# Mutating a nanobody against the bacterial toxin Doc

The starting design was a 118-residue nanobody (VHH) set against a mostly helical face of the bacterial toxin Doc. Every structure and outcome here is a computed view of the interface, and none was measured in a lab.

Target sequence: MYYLTEDDIILLNTFLIKKYSPKEQIDVVEPTSLHMTVESPKQYVFGEELYPSIYLKAANLYRNIVMKHIFHNGNKRTAFMALNVFLRKNSLHLKVDSDEAVEFTVRIATERLEEEEIAKWIERHIE

Starting nanobody: EVQLVESGGGLVQPGRSLTLSCAASGFNLDPLFMGWYRQAPGKQRELVAAIILDETAYADSVKGRFTISRDNAKNSIYLQMNSLRPEDTALYYCARTVLGVRRKETVWGQGTQVTVSS

Predicted complex (target, then binder):
Amino acid sequence: MYYLTEDDIILLNTFLIKKYSPKEQIDVVEPTSLHMTVESPKQYVFGEELYPSIYLKAANLYRNIVMKHIFHNGNKRTAFMALNVFLRKNSLHLKVDSDEAVEFTVRIATERLEEEEIAKWIERHIE
Amino acid sequence: EVQLVESGGGLVQPGRSLTLSCAASGFNLDPLFMGWYRQAPGKQRELVAAIILDETAYADSVKGRFTISRDNAKNSIYLQMNSLRPEDTALYYCARTVLGVRRKETVWGQGTQVTVSS
Repeated sequence: MYYLTEDDIILLNTFLIKKYSPKEQIDVVEPTSLHMTVESPKQYVFGEELYPSIYLKAANLYRNIVMKHIFHNGNKRTAFMALNVFLRKNSLHLKVDSDEAVEFTVRIATERLEEEEIAKWIERHIE
Repeated sequence: EVQLVESGGGLVQPGRSLTLSCAASGFNLDPLFMGWYRQAPGKQRELVAAIILDETAYADSVKGRFTISRDNAKNSIYLQMNSLRPEDTALYYCARTVLGVRRKETVWGQGTQVTVSS
């Protein structure tokens, strides 16, 4: 199982800001939230994985980046790219129409979707 | 051993096109952060183009003229340079950064010279 680091997520945010919003500030606003975001998918509770499937782990990572406001800007784009990189590092290929991906990413925040629903959406879009 | 080898540089006239290649060995390209950088004499190395997954980004000075691409079957990335100008003269480097490790590591190639002059 391969996980992303804090520096990986910062790199992704930096790349996306330079591409889509190059005049925006690149900065980690919530460093504790970033740390917890990279550690959360690995957590155990009472000797059992809190997120036992790769889809739940991916959903947890994705949801946390969307919702925790880690960066000044680009959190939703960073979340979706982090999801794709995480899955690809673990030999899974996400295929989803870009308009659908944007809509779903917004729904995570606006409808406060939980990891189980997000994981089902991820699994449905694996090639 | 992880290696990057650039090729395709040369002397070309302004307005012409050139394709740079970067062959990778010792690792698979996807989903790595890959980029082309350039360094003109007396200047600092600057990012020209970058690719990760399906996303690309370009320096303002080359947007619309340069295109980065990746061929996973050949384990290579390319830089298509169109409408070359004298200010594009530089030593061009391919670089990669590994994602998913505790510390980022950037691996550089040896560089390939591009000279644009009459």

Residues are numbered sequentially along each chain, not by an antibody scheme. The nanobody's CDR2 covered a hydrophobic patch around Doc's Phe15 and Met81, while CDR3 lay against Doc's Asp7, Asp8, Leu11, Val85 and Lys89. From CDR1, Asp30 reached the target's Arg88 and Phe33 rested on its Leu11.

All mutations were in the nanobody. Each candidate was built on and compared with the template, meaning the best design up to that point.

## Gly100Tyr

Gly100 in CDR3 made a backbone hydrogen bond to Doc's Asp8. Replacing it with tyrosine was predicted to weaken binding, and the template stayed as it was. The candidate could not be placed reliably on Doc. Glycine fits tight spaces and allows unusual backbone angles, and the loop may have needed either property.

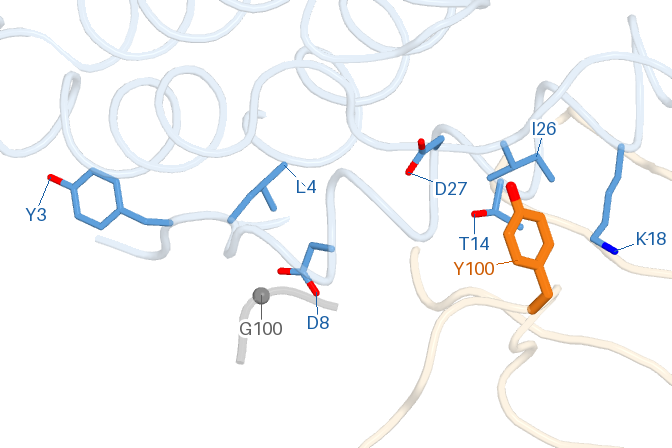
Gly100Tyr laid onto the template's pose, with the old residue gray, the new one orange and Doc's residues, including Tyr3, Leu4 and Asp8, blue. Here and below, any dashes link polar atoms that lie close in one sampled model; some don't hold up in repeat predictions, and the text doesn't count them.

## Pro31Thr

Pro31 in CDR1 had no consistent contact with Doc. Threonine here left predicted binding essentially unchanged and was not kept. It found no lasting partner either, which fits the neutral result.

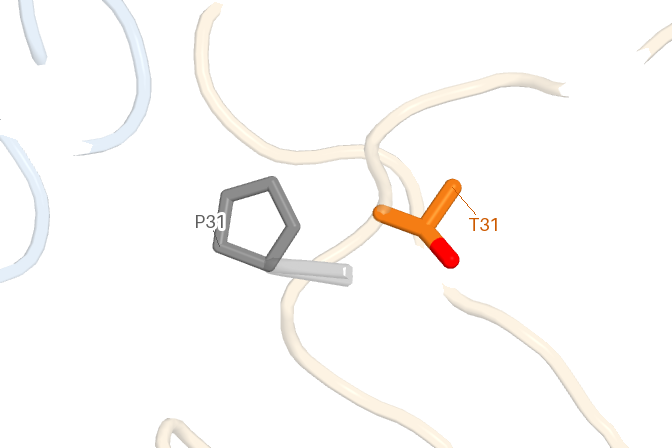
Pro31Thr, with no Doc residue near enough to draw.

## Asn28Ile + Pro31Thr + Lys104Arg

Asn28 and Pro31 in CDR1 made no regular contacts, whereas Lys104 in CDR3 lay against Doc's Asp7 and Leu11. Changing all three was computed to be about neutral, so the template stood.

Thr31 now touched Doc's Arg88, but Ile28 and Arg104 had no stable partners, and the nanobody's Leu53 lost touch with Doc's Val85. Gains and losses may have cancelled.

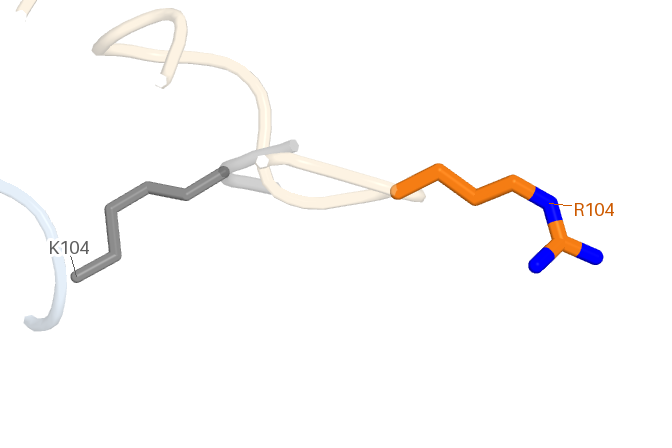
Lys104Arg, with no Doc residue close enough to show.

## Leu99Asn

Leu99 in CDR3 sat against Doc's Asp8 and Val85 and made a backbone hydrogen bond to its Lys89. With asparagine, the modelled interface deteriorated, and the candidate was dropped. No dependable pose emerged, but a polar amide is plausibly a poor substitute for leucine beside a valine.

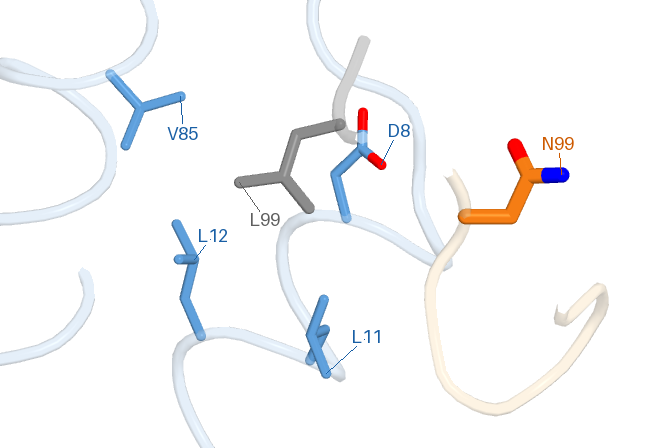
Leu99Asn laid onto the template's pose, among Doc's Asp8, Leu11, Leu12 and Val85.

## Gly100Leu

Leucine replaced the glycine whose backbone bonded to Doc's Asp8. This was predicted to impair binding, and glycine stayed. The candidate's placement was uncertain, though the result suggests that the trouble at this position went beyond tyrosine's ring.

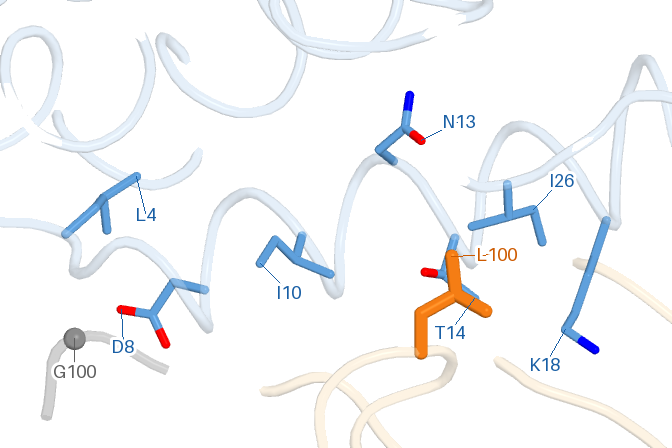
Gly100Leu on the template's pose, with Doc residues including Leu4, Asp8 and Ile10.

## Glu55Phe + Leu99Asn

Glu55 in CDR2 lay against Doc's Phe15 and Met81, formed a salt bridge with its Lys19 and hydrogen-bonded to its Tyr20. It was mutated along with Leu99, the neighbor of Doc's Asp8 and Val85. The pair was computed to be highly unfavorable and was discarded.

There was no trustworthy pose to inspect. Since the loss was larger than for Leu99Asn alone, Glu55Phe probably added harm: phenylalanine offers hydrophobic surface but cannot replace a carboxylate's polar bonds.

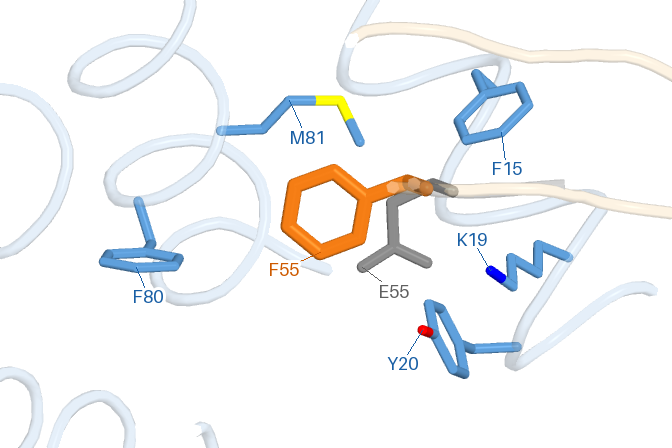
Glu55Phe with Doc's Phe15, Lys19, Tyr20, Phe80 and Met81.

## Asp30Thr + Gly100Tyr

Asp30 formed a salt bridge with Doc's Arg88, and Gly100 bonded to Doc's Asp8. Mutating both was predicted to diminish binding sharply, leaving the template in place. The complex could not be modelled with confidence. Gly100Tyr alone had cost less, which suggests that the negative charge facing Arg88 mattered too.

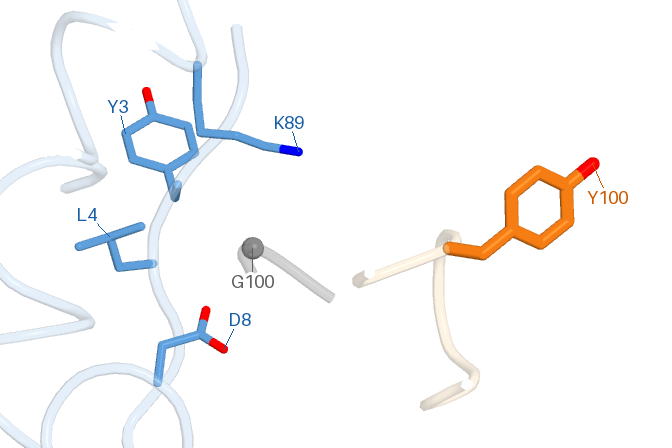
Gly100Tyr on the template's pose, near Doc's Tyr3, Leu4, Asp8 and Lys89.

## Gly100Asn

This candidate put asparagine at the glycine bonded to Doc's Asp8. The change was computed to be unfavorable and was not retained. Again the pose was unresolved. With aromatic, aliphatic and small polar replacements all faring poorly, the simplest inference is that the position needed glycine's size or flexibility.

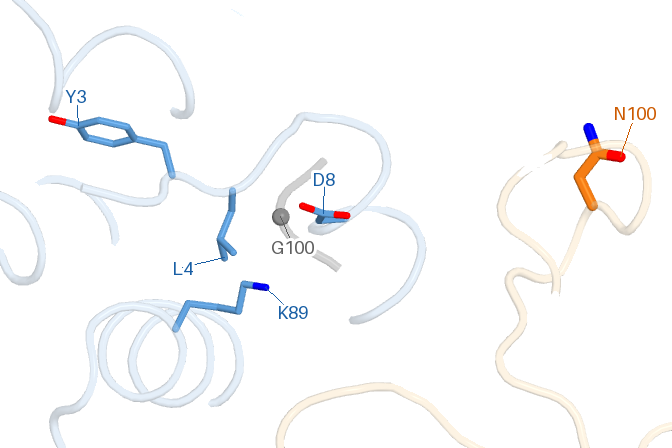
Gly100Asn on the template's pose, beside Doc's Tyr3, Leu4, Asp8 and Lys89.

## Asp30Arg + Pro31Lys + Leu99Ile

Asp30 paired with Doc's Arg88, Pro31 had no regular partner, and Leu99 met Doc's Asp8, Val85 and Lys89. With all three changed, the modelled interface deteriorated severely, and the candidate was set aside.

No reliable placement was found. New positive charges near Doc's Arg88 and Lys89 could have been repelled, and isoleucine's branching might have fitted poorly, but these effects cannot be separated.

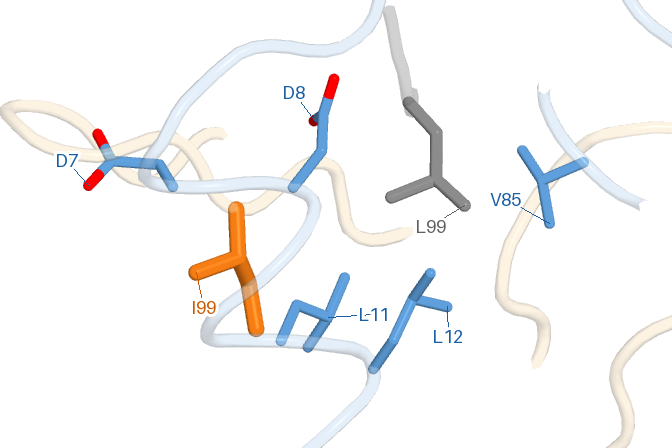
Leu99Ile on the template's pose, with Doc's Asp7, Asp8, Leu11, Leu12 and Val85.

## Leu29Ser + Pro31Thr + Lys104Arg

Neither Leu29 nor Pro31 in CDR1 consistently touched Doc, while Lys104 rested on its Asp7 and Leu11. This combination was predicted to boost binding and became the template.

Thr31 lay against Doc's Arg88 and Lys89. Arg104 touched Doc's Asp7 and hydrogen-bonded to its backbone, and Ser29 had no steady partner. Pro31Thr and Lys104Arg had been neutral alongside Asn28Ile, so serine may have helped indirectly, perhaps by changing how CDR1 settled.

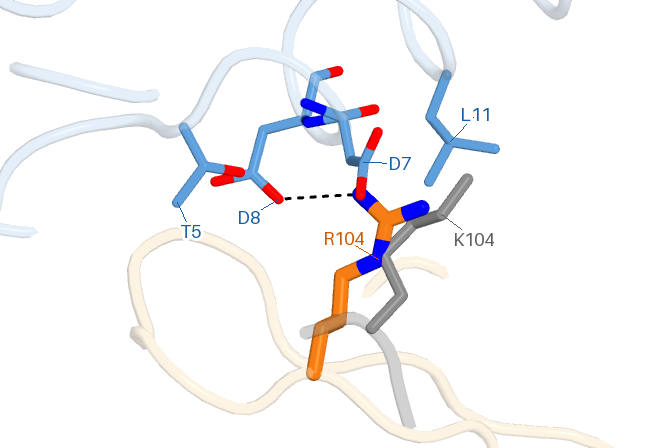
Lys104Arg beside Doc's Thr5, Asp7, Asp8 and Leu11.

## Thr31Asp + Ala57Lys

In the new template, Thr31 touched Doc's Arg88 and Lys89, and Ala57 in CDR2 sat against its Phe15 and Lys19. The double mutation was predicted to weaken binding greatly and was rejected.

The pose was too uncertain to read. A long, positive side chain at 57 could have crowded Phe15 and repelled Lys19. Aspartate at 31 might seem suited to its basic neighbors, but its own effect was not isolated.

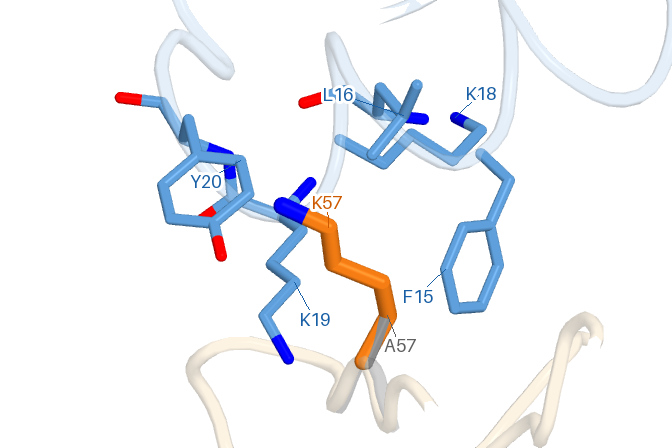
Ala57Lys on the template's pose, with Doc residues including Phe15, Lys18 and Lys19.

## Thr31Arg + Leu99Gln

These mutations replaced Thr31, next to Doc's Arg88 and Lys89, and Leu99, which met its Asp8, Val85 and Lys89. Together they were computed to be strongly unfavorable, and neither was kept.

Arg31 only grazed Doc's Lys89, and Gln99 merely brushed its Tyr3. The nanobody's Asp30 switched its salt bridge from Arg88 to Lys89, Phe33 lost Doc's Phe15, and Gly100 lost its bond to Asp8, although Ile52 gained contact with Doc's Leu12. Charge repulsion and the loss of a hydrophobic anchor could both have contributed.

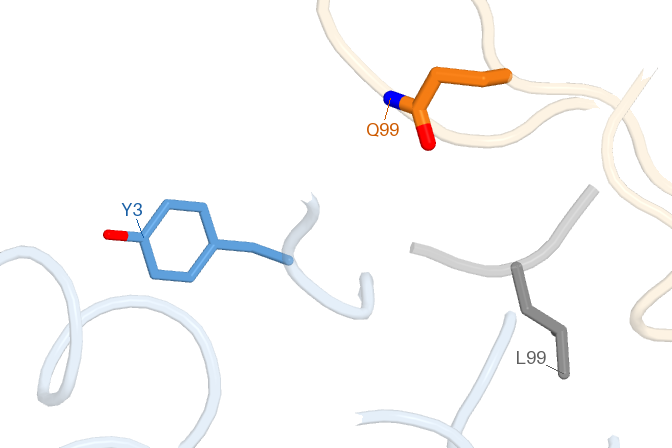
Leu99Gln in the candidate's pose, with Doc's Tyr3.

## Asn28Ile

Asn28 in CDR1 had no persistent contact with Doc. With isoleucine there, the modelled interface improved, and this candidate became the template.

Ile28 had no persistent contact either, so contacts do not explain the gain. The new template differed from the neutral Asn28Ile + Pro31Thr + Lys104Arg candidate only by Leu29Ser, which supports a role for Ser29 in this background.

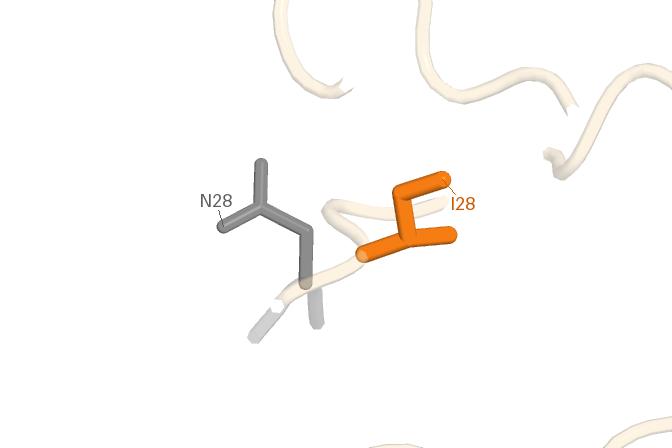
Asn28Ile, with no Doc residue within drawing range.

## Leu32Asp + Arg104Lys

Leu32 in CDR1 lacked a regular partner, while Arg104 touched Doc's Asp7 and bonded to its backbone. Introducing aspartate and restoring lysine was predicted to strengthen binding, and both were carried forward.

Lys104 still touched Asp7 but without the hydrogen bond, Asp32 made no stable contact, and Thr31 gained contact with Doc's Val85. Aspartate might have adjusted CDR1 or complemented the basic patch at Arg88 and Lys89 from a distance, but neither mutation can take the credit alone.

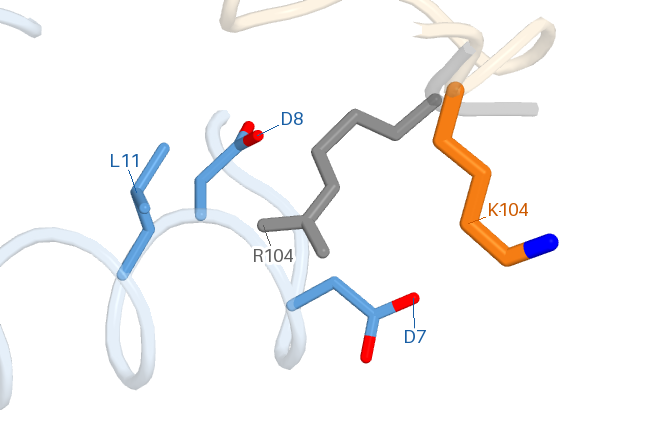
Arg104Lys beside Doc's Asp7, Asp8 and Leu11.

## Leu99Asp

Leu99 now nestled against Doc's Asp8, Leu12 and Val85 and kept its backbone bond to Lys89. Aspartate here was predicted to impair binding severely, so leucine stayed.

Asp99 sat close to the like-charged Asp8, and the Gly100 bond to that residue disappeared, as did the contact between framework Leu47 and Doc's Lys18. New contacts formed elsewhere, with Doc's Asp7, Leu11 and Met81, but apparently could not offset the repulsion and lost hydrophobic packing.

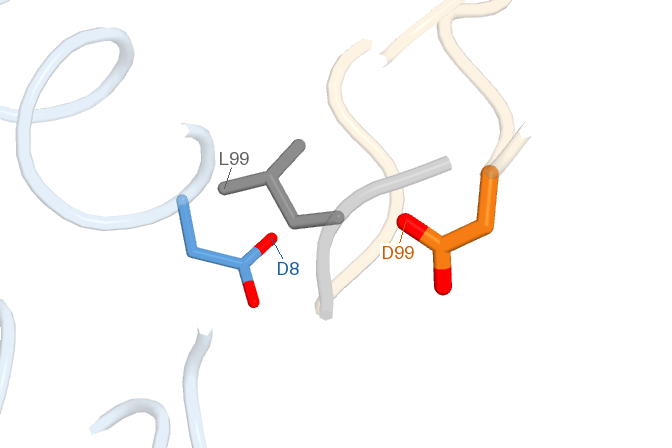
Leu99Asp in the candidate's pose, next to Doc's Asp8.

## The best design and what Doc wants from a binder

The best design was the starting nanobody with Asn28Ile + Leu29Ser + Pro31Thr + Leu32Asp. It was predicted to bind far better than the start, with a confidently modelled interface.

Final sequence: EVQLVESGGGLVQPGRSLTLSCAASGFISDTDFMGWYRQAPGKQRELVAAIILDETAYADSVKGRFTISRDNAKNSIYLQMNSLRPEDTALYYCARTVLGVRRKETVWGQGTQVTVSS

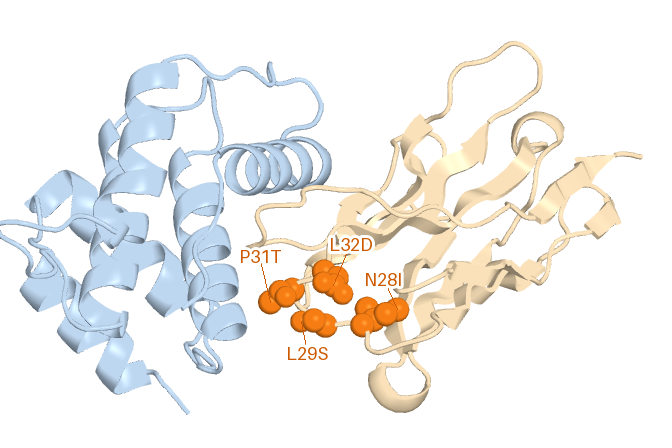
The final complex, with Doc pale blue, the nanobody pale orange and the side chains that differ from the start as orange spheres.

In CDR3, the predictions favored leucine at 99, against Doc's Asp8, Leu12 and Val85, followed by glycine at 100 for the backbone bond to Asp8. Lysine and arginine at 104 could both reach Doc's Asp7, and neither was shown to be superior on its own.

Around Doc's Phe15, the favored design used the hydrophobic Phe33 and Ile52 and the small Ala50 and Ala57, while Leu53 met Doc's Asn84, Val85 and Arg88. Of these, only Ala57 was varied, and never alone. Glu55 supplied the acidic partner for Doc's Lys19 and Tyr20.

In CDR1, the predictions favored an acid at 30 facing Doc's Arg88, and threonine at 31 in the company of Ile28, Ser29 and Asp32. Those three neighbors made no steady contact, so loop positions beside the interface deserve attention too.

The predictions argued against polar or acidic residues at 99 and against replacing Gly100. On the less direct evidence of combined mutations, they also disfavored removing the acids at 30 and 55, or placing positive charges at 30, 31 or 57, where Doc already presents basic side chains.